# Fitting a minibinder to the strand edge of a MaoC-like protein

The site on this MaoC-like domain-containing protein from a Chloroflexota bacterium poses a mixed chemical problem. An exposed strand edge offers backbone hydrogen bonds, while greasy and charged side chains lie close together beside it, and a 92-residue minibinder has to accommodate them all. Every structure and binding outcome here is computed, and none has been tested experimentally.

Target: MNAAKPVTAATVHAGQELPGFQRAITGMIMRTRQWHGTNIVHSDPAMAARQGMKKPPATGQISAAYIQEMCVAFLGEAMFFNSLLDVRFRRPVFEDERLAIGGTVAEVTPQPGGKKIAIHAWAKNQDGVEVTTARIEAFLPEKK

Starting design: MEESLVIDIRVLEVDERGRILALEVLTAEERELPPPPPDEEAPSVTVSQLEDGEVTVTFPPGVEDNEETIADAKDFARAALEPLLALRAELR

Structure prediction before any mutation:
């Protein structure tokens, strides 16, 4: 339902903001598989906020998915080919946190047939802490 | 010796709304890759999409090839592909 049209090679510019959004971390989302490889000692337990709640999961896969969702809305079909997302998981995420998902176009490089872009993206919790950051690289072709 | 687990995943089956019904692991191999930038201590995962319906997930060094890692890789692949597949389903 985000109505913004995907960016094009003609419309993209450095400094451009991606269509961000917010998500609440609920108990239902917390039952999704957690990122493997996170140090368990540092990602272990938060408070349950819902009735009958489970310990919140830690992590990264959820916030990475939100960043990917934003990037698809911004890039559209350009995400289908030759895209790369490099995600870094900086802090665990717990139930009852809210994540603000955002990003900006960091670089635009003209190339034959279009433009190469790099995006800096983040997930910030309610305290303004970047719990996840990412770099996305993609190619925007000029009009076919 | 900084070997990273690299997992290639392909979509096998998608429903009318773009939901992934099945994924297939094509390969799961350790490869020598450049280390993350030295000033970063946070673990990183790279998700790249080089071909329609395929995703490569690269884990940081030290991640083992086991059932949990494969499931995590599939979750990353689903997250990367389902929004695109849903967009296509709306546009048909």
């Amino acid at each position: 339902m985000n109505a913004a049209k995907p960016v094009t090679a003609a419309t993209v510019h450095a400094g451009q903001e991606l269509p961000g959004f917010q998500r609440a971390i609920t108990g239902m989302i917390m039952r999704t598989r957690q990122w493997h490889g996170t140090n368990i000692v540092h990602s272990d337990p938060a408070m349950a906020a819902r009735q009958g709640m489970k310990k919140p999961p830690a992590t990264g896969q959820i916030s990475a998915a939100y960043i990917q969702e934003m990037c698809v809305a911004f890039l559209g079909e350009a995400m289908f080919f030759n895209s790369l997302l490099d995600v870094r998981f900086r802090r665990p995420v717990f139930e009852d946190e809210r994540l603000a998902i955002g990003g900006t176009v960091a670089e635009v490089t003209p190339q034959p047939g279009g433009k190469k872009i790099a995006i800096h993206a983040w997930a910030k919790n309610q305290d303004g802490v970047e719990v996840t950051t990412a770099r996305i690289e993609a190619f925007l072709p000029e009009k076919k | 010796m900084e070997e990273s687990l690299v997992i290639d995943i392909r979509v096998l089956e998608v429903d009318e709304r773009g939901r992934i019904l099945a994924l297939e692991v094509l390969t799961a191999e350790e490869r020598e890759l450049p280390p993350p930038p030295p000033d970063e201590e946070a673990p990183s995962v790279t998700v790249s999409q080089l071909e329609d319906g395929e995703v490569t997930v690269t884990f940081p060094p030290g991640v083992e090839d086991n059932e949990e890692t494969i499931a995590d890789a599939k979750d990353f692949a689903r997250a990367a592909l389902e929004p695109l597949l849903a967009l296509r389903a709306e546009l048909r």

At the start, the binder's third strand pairs with the target edge, Val45 with target Val87 and Val47 with target Leu85. The preceding loop reaches target Arg90, and the binder's helix runs past target Gln61, Ala65 and Val72 toward Phe80. Each step changes the running best, initially this design.

## The helix face and the loop before the strand

Step 1 is A79Q/L84F. Binder Ala79 rests on target Ala65, and binder Leu84 sits against target Val72, Met79 and Phe80. In the model, the pair appears detrimental to binding and is dropped. The binder shifts, Gln79 additionally reaches target Gln61, and Phe84 lacks the contact with target Val72. Extra bulk at either position may prevent the helix from seating as before.

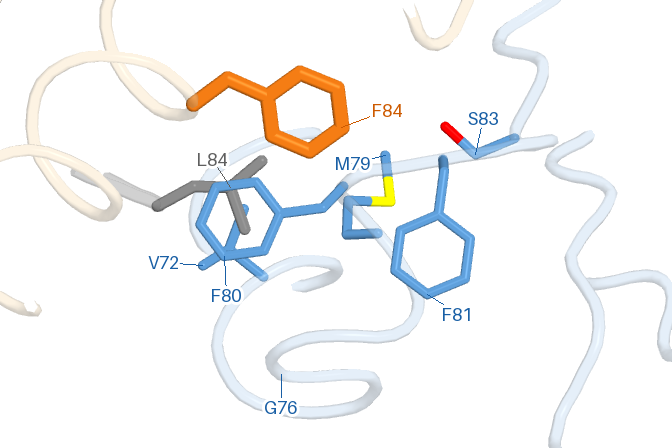
L84F beside target Val72, Met79 and Phe80, with the old side chain gray, the new one orange and target residues blue. Throughout, dashed lines are the polar contacts of just the one model drawn; the discussion ignores those that don't recur across predictions.

Step 2, E40K/P83L, changes a glutamate salt-bridged to target Arg90 and a proline lying on target Val72. The variant is predicted to bind far less strongly than the running best and is set aside. No reliable bound arrangement emerges. Repulsion between lysine and arginine, or crowding by leucine, could be responsible.

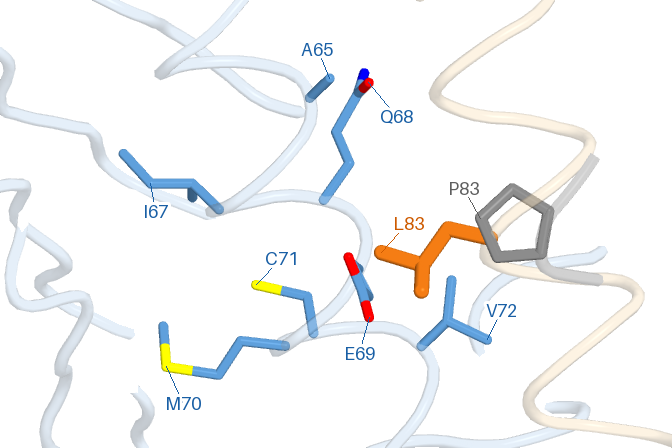
P83L overlaid on the earlier design's pose, near target Gln68, Glu69 and Val72.

Step 3, E40Q/A71D, neutralizes that same partner of target Arg90 and replaces an alanine with no regular target contact. The change leaves computed affinity about the same and is not kept. The binder repositions, with Gln40 only grazing target Phe89 and Arg90. This salt bridge seems dispensable, although new packing of binder Ala80 on target Val87 and Phe89 may compensate.

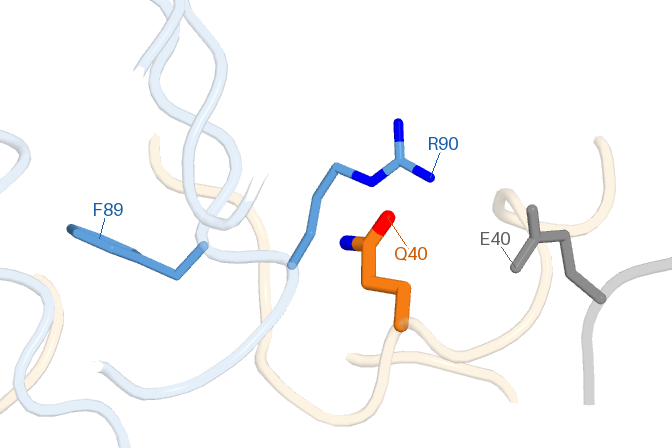
E40Q near target Phe89 and Arg90, with the old binder laid onto the new pose.

## The paired strand and its surroundings

Step 4 is Q49F/L84W. Binder Gln49 touches target Phe80 and hydrogen-bonds to the backbone of target Met79, Asn82 and Ser83, while binder Leu84 covers target Val72, Met79 and Phe80. This binder is expected to bind more avidly than the running best, and takes its place. Phe49 lies against target Met79, Phe80 and Ser83, keeping the backbone bond to Ser83, and Trp84 meets target Val72, Glu77 and Phe80. Burying more nonpolar surface plausibly outweighs the lost hydrogen bonds, though neither ring can be credited alone.

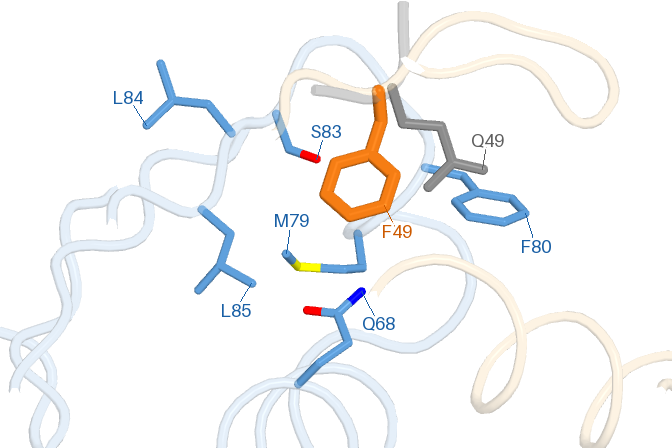
Q49F among target Met79, Phe80 and Ser83.

Step 5, I20V/E90G, alters a loop isoleucine with no lasting target contact and a helix glutamate that brushes target Met1. The pair appears severely detrimental to predicted binding and is discarded. The model cannot place the binder with confidence. The contacts do not explain this, though glycine may loosen the helix end.

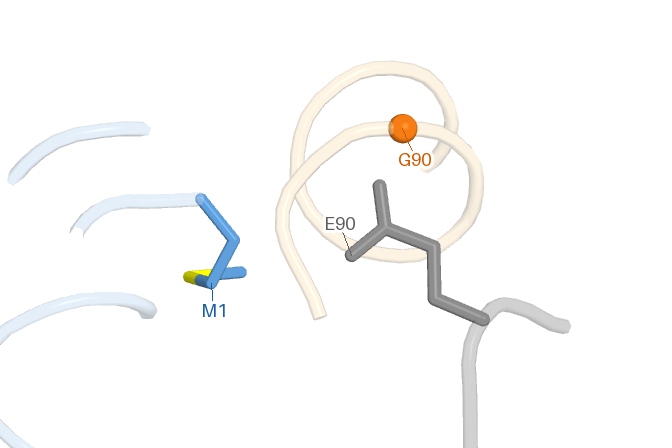
E90G near target Met1, superposed on the earlier design's pose.

Step 6 is T46S/K74A. Binder Thr46 lies across target Leu84 and Asp86, while binder Lys74 has no steady partner on the target. The variant is computed to bind much less strongly than the running best, which stands. Ser46 only skims target Asp86, and binder Asp75 and Ala79 lose their packing on target Gln61 and Ala65, respectively. Threonine's branched side chain favors strands and adds packing surface, so its loss is a plausible cause.

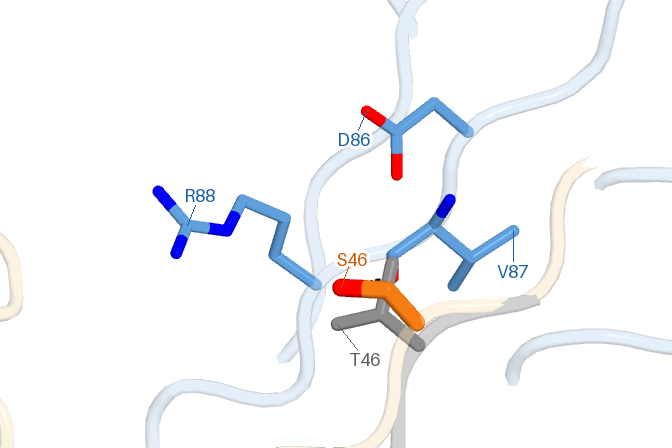
T46S opposite target Asp86, Val87 and Arg88, with the old binder laid onto the new pose.

Step 7, E67M/L81K, replaces a glutamate that grazes target Thr38 and a leucine resting on target Phe80. The change sharply decreases modelled affinity and is not retained. No dependable complex is obtained. A lysine charge beside the aromatic ring may be costly, although the methionine's role is unresolved.

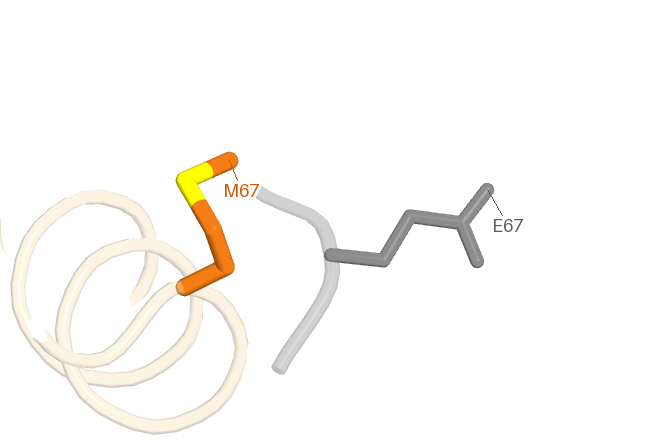
E67M on the earlier design's pose, with no target residue close enough to draw.

Step 8 is A42S/S44N, at the entry to the strand, where binder Ala42 touches target Arg90 and binder Ser44 touches target Arg88. By prediction, this binder should bind far less avidly than the running best, and it is dropped. Its position on the target is uncertain. Asparagine is a poor strand former, and both new side chains might compete for backbone hydrogen bonds.

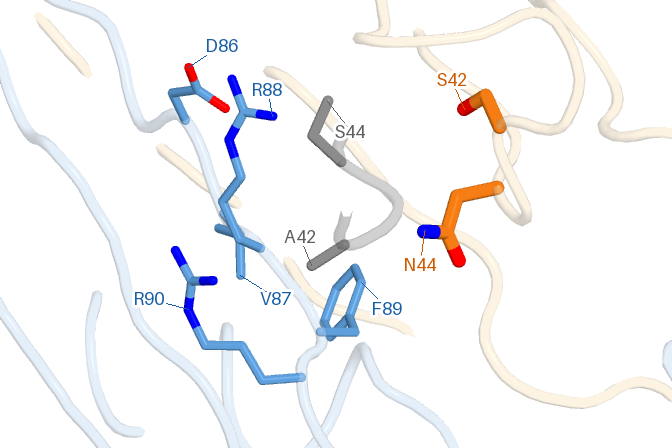
A42S/S44N beside target Arg88, Phe89 and Arg90, overlaid on the earlier design's pose.

## The helix and the patch around target Phe80

Step 9 is E68A/W84R. Binder Glu68 hydrogen-bonds to target Asn39, and binder Trp84 spans target Val72, Glu77 and Phe80. The pair appears highly detrimental to modelled binding and is rejected. The binder finds no convincing placement. Arginine probably suits this largely nonpolar patch poorly despite the nearby glutamate, and removing the hydrogen bond may add to the cost.

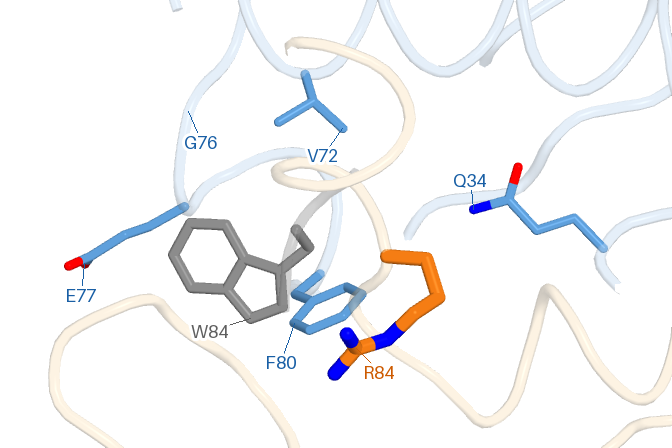
W84R near target Val72, Glu77 and Phe80, superposed on the earlier design's pose.

Step 10, D72A/W84L, replaces an aspartate in faint contact with target Asn39 and Gln61, and returns the tryptophan on that same patch to leucine. The variant is predicted to bind more strongly than the running best and is carried forward. Binder Leu84 again fits against target Val72, Met79 and Phe80, Ala72 just brushes target Gln61, and binder Arg88 gains a salt bridge to target Glu77. Binder Ala42 also gains a backbone hydrogen bond to target Arg88. The smaller leucine may free the glutamate for pairing, while alanine may steady the helix. The result hints that Phe49 drove the gain in step 4, without proving it.

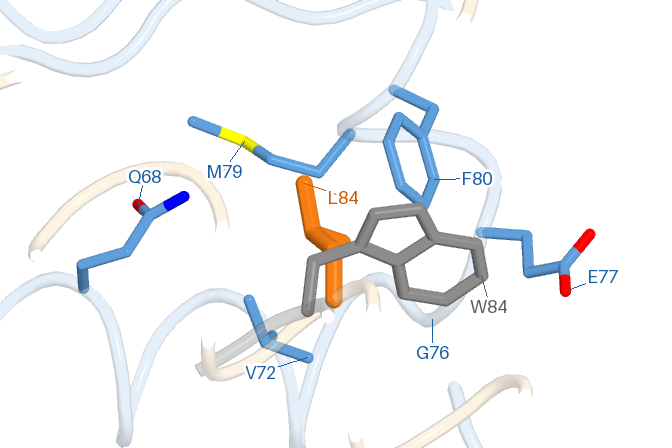
W84L among target Val72, Glu77, Met79 and Phe80.

Step 11 is E68P/L84F. Binder Glu68 now has no regular target contact, while binder Leu84 touches target Val72, Met79 and Phe80. The change greatly decreases predicted affinity and is not kept. Phe84 meets target Glu77 and Phe80 only, and binder Leu87 loses target Val72 and Gly76. The ring seems to fit less well than leucine, and proline may separately distort the helix.

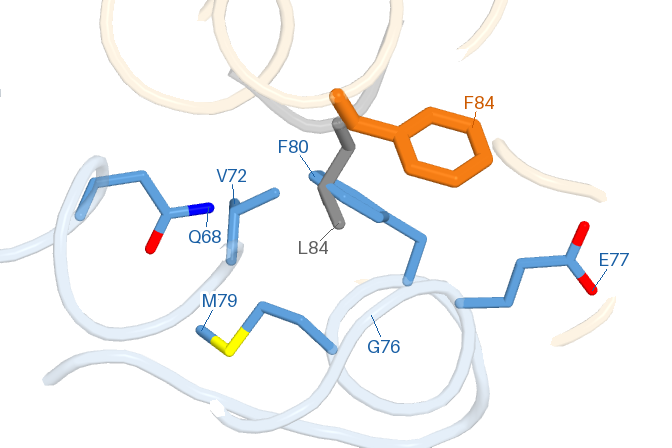
L84F with target Val72, Glu77, Met79 and Phe80.

Step 12, D39E/L84Y, lengthens a loop aspartate with no steady target partner and replaces the same leucine on the nonpolar patch. This binder is expected to bind much less avidly than the running best, which remains in place. Glu39 finds no lasting contact, and Tyr84 trades target Val72 and Met79 for Glu77. Binder Arg88 stops packing against target Glu77 and Phe80, suggesting that the ring displaces its neighbor.

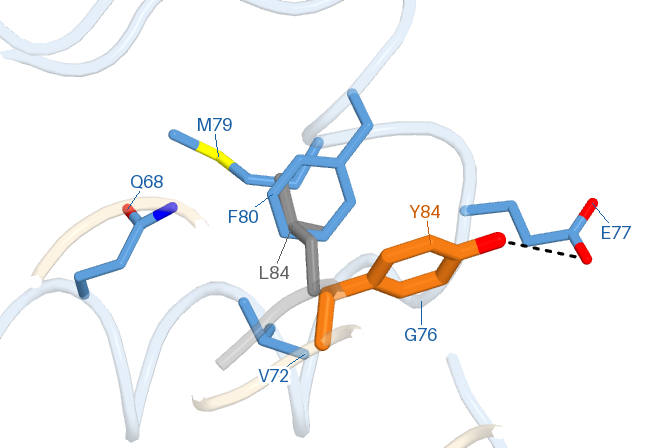
L84Y beside target Val72, Glu77, Met79 and Phe80.

## Along the helix and the neighboring strand

Step 13 is T69L/F76L. Binder Thr69 makes no consistent target contact, whereas binder Phe76 lies against target Gln61 and Phe89. In the calculation, the pair appears strongly detrimental to binding and is discarded. There is no trustworthy pose to inspect. Leucine may lack the reach and flat surface needed to span those target residues.

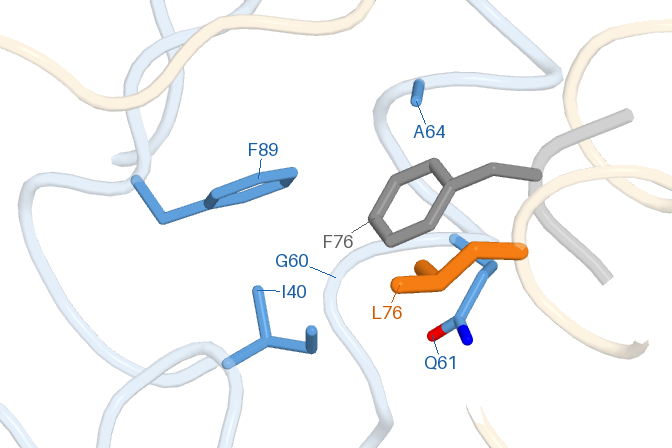
F76L near target Gln61, Ala64 and Phe89, laid onto the earlier design's pose.

Step 14, G53A/L87N, changes a loop glycine that skims target Phe80 and a leucine covering target Val72 and Gly76. The variant is modelled as binding far less strongly than the running best and is set aside. Its bound arrangement is unresolved. Asparagine would offer poor nonpolar cover and weaker helix support, while alanine could strain a turn suited to glycine.

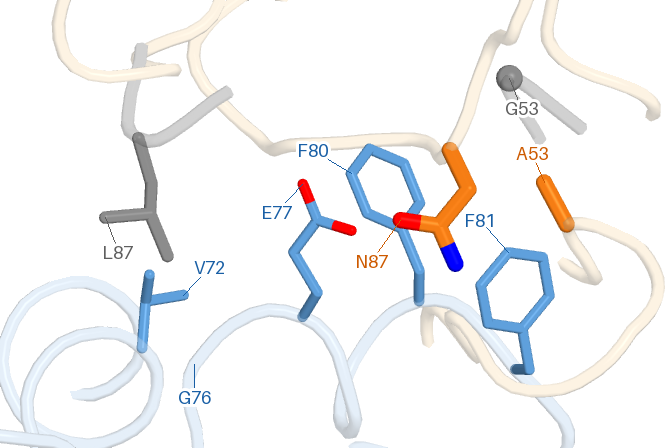
G53A/L87N near target Val72, Gly76 and Phe80, overlaid on the earlier design's pose.

Step 15 is D39F/F76I. Binder Asp39 has no settled target contact, and binder Phe76 bridges target Gln61 and Phe89. The change decreases computed affinity by a wide margin and is dropped. The binder shifts, Ile76 touches target Trp35 instead, and Phe39 scarcely reaches target Arg90. Together with step 13, this suggests that hydrophobicity alone is insufficient at binder position 76, although both variants carry a second change.

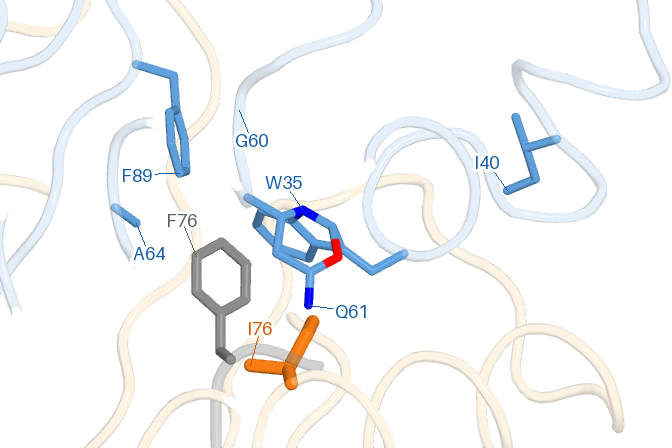
F76I among target Trp35, Gln61 and Phe89.

Step 16 is V47W/F49M. Binder Val47 pairs through its backbone with target Leu85, and binder Phe49 covers target Met79, Phe80 and Ser83. According to the model, this binder should bind far less avidly than the running best, so it is not retained. Trp47 keeps the backbone bond and adds packing on target Leu85, but Met49 packs only against target Phe80. The binder moves, and its Pro43 loses a backbone bond to target Phe89. Tryptophan's bulk may pry the strand's entry away.

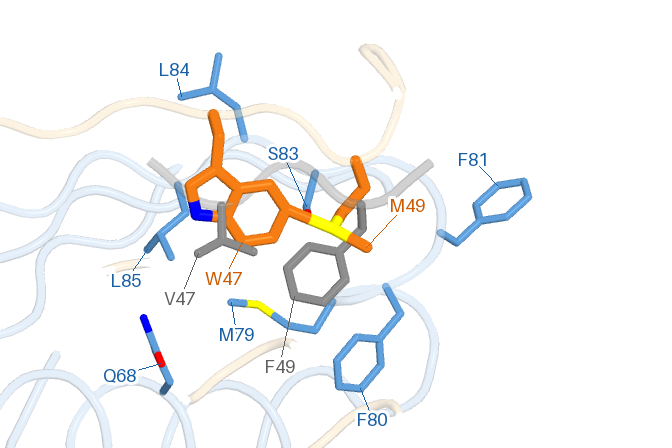
V47W/F49M beside target Met79, Phe80, Ser83 and Leu85.

Step 17, F49Y/L84Y, replaces two binder residues that both touch target Met79 and Phe80. The pair appears detrimental to predicted binding, and the running best stands. Tyr49 preserves the phenylalanine's packing and adds a backbone bond to target Asn82. Tyr84 again misses target Val72 and Met79, and binder Leu87 loses target Val72 and Gly76, making position 84 the likelier source of the decline.

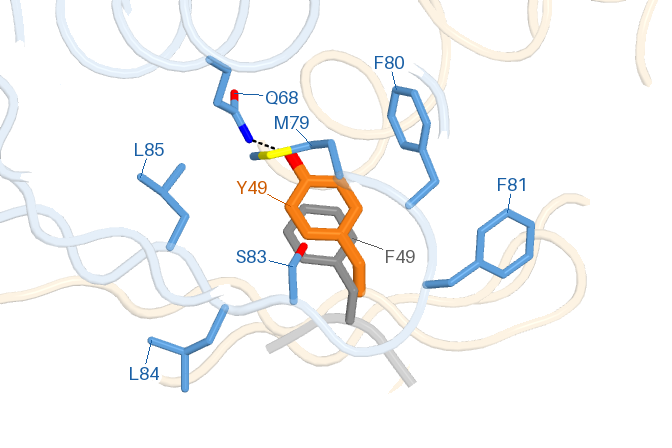
F49Y among target Met79, Phe80 and Ser83.

Step 18 is E3K/L87Y. Binder Glu3 has no regular target contact, and binder Leu87 rests on target Val72 and Gly76. The variant is predicted to bind more strongly than the running best and replaces it. Tyr87 keeps the same partners, Lys3 gains none, and binder Leu81 loses its contact with target Phe80. The contacts do not explain the gain. A flat ring may cover the surface at glycine better, but the charge reversal could also contribute.

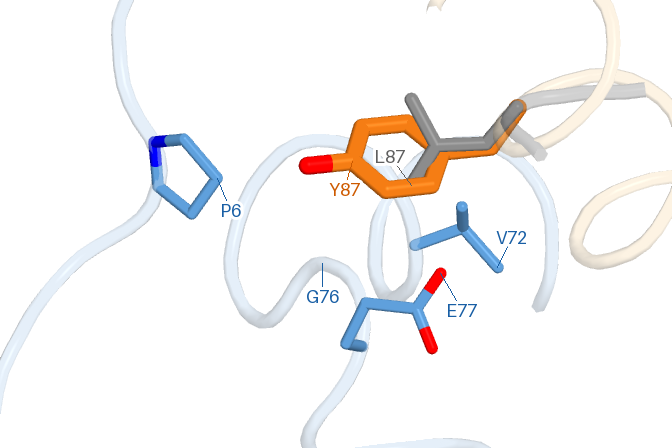
L87Y near target Pro6, Val72, Gly76 and Glu77.

## The whole interface

The overall best is the design from step 18, carrying E3K/Q49F/D72A/L87Y relative to the start. It is predicted to bind far better than the starting design, and its interface is modelled with confidence.

Final design: MEKSLVIDIRVLEVDERGRILALEVLTAEERELPPPPPDEEAPSVTVSFLEDGEVTVTFPPGVEDNEETIAAAKDFARAALEPLLAYRAELR

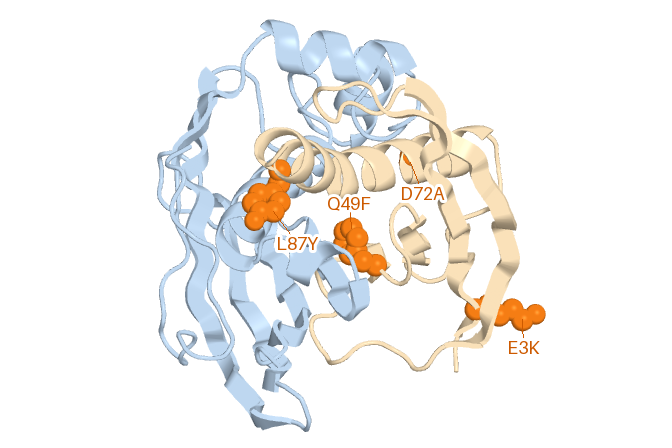
The final complex, with the target pale blue, the binder pale orange and side chains that differ from the start as orange spheres.

The predictions favor a binder strand of compact, branched residues at positions 45 to 47, with Val45 and Val47 bonded to the target backbone and Thr46 engaging target Asp86. They favor phenylalanine at binder position 49, against target Met79 and Ser83. At the strand's entry, small binder residues Ala42 and Ser44 lie against the target arginines, and binder Asp39 now forms the salt bridge to target Arg90.

Along the binder helix, the favored pattern is an aromatic Phe76 against target Gln61 and Phe89, compact Ala79 and Pro83, and Leu84 on target Val72, Met79 and Phe80. Beyond these, binder Tyr87 covers target Val72 and Gly76, and binder Arg88 pairs with target Glu77.

Because the changes come in pairs, each preference is an inference. With that limit, the predictions argue against extra bulk at binder positions 47, 79 and 83, aliphatic replacements at 76, positive charge at 81 or 84, and a small polar residue at 87. At position 84, tryptophan is tolerated, while phenylalanine and tyrosine consistently lose target Val72, so the predictions favor leucine there, with aromatic rings nearby at 49 and 87.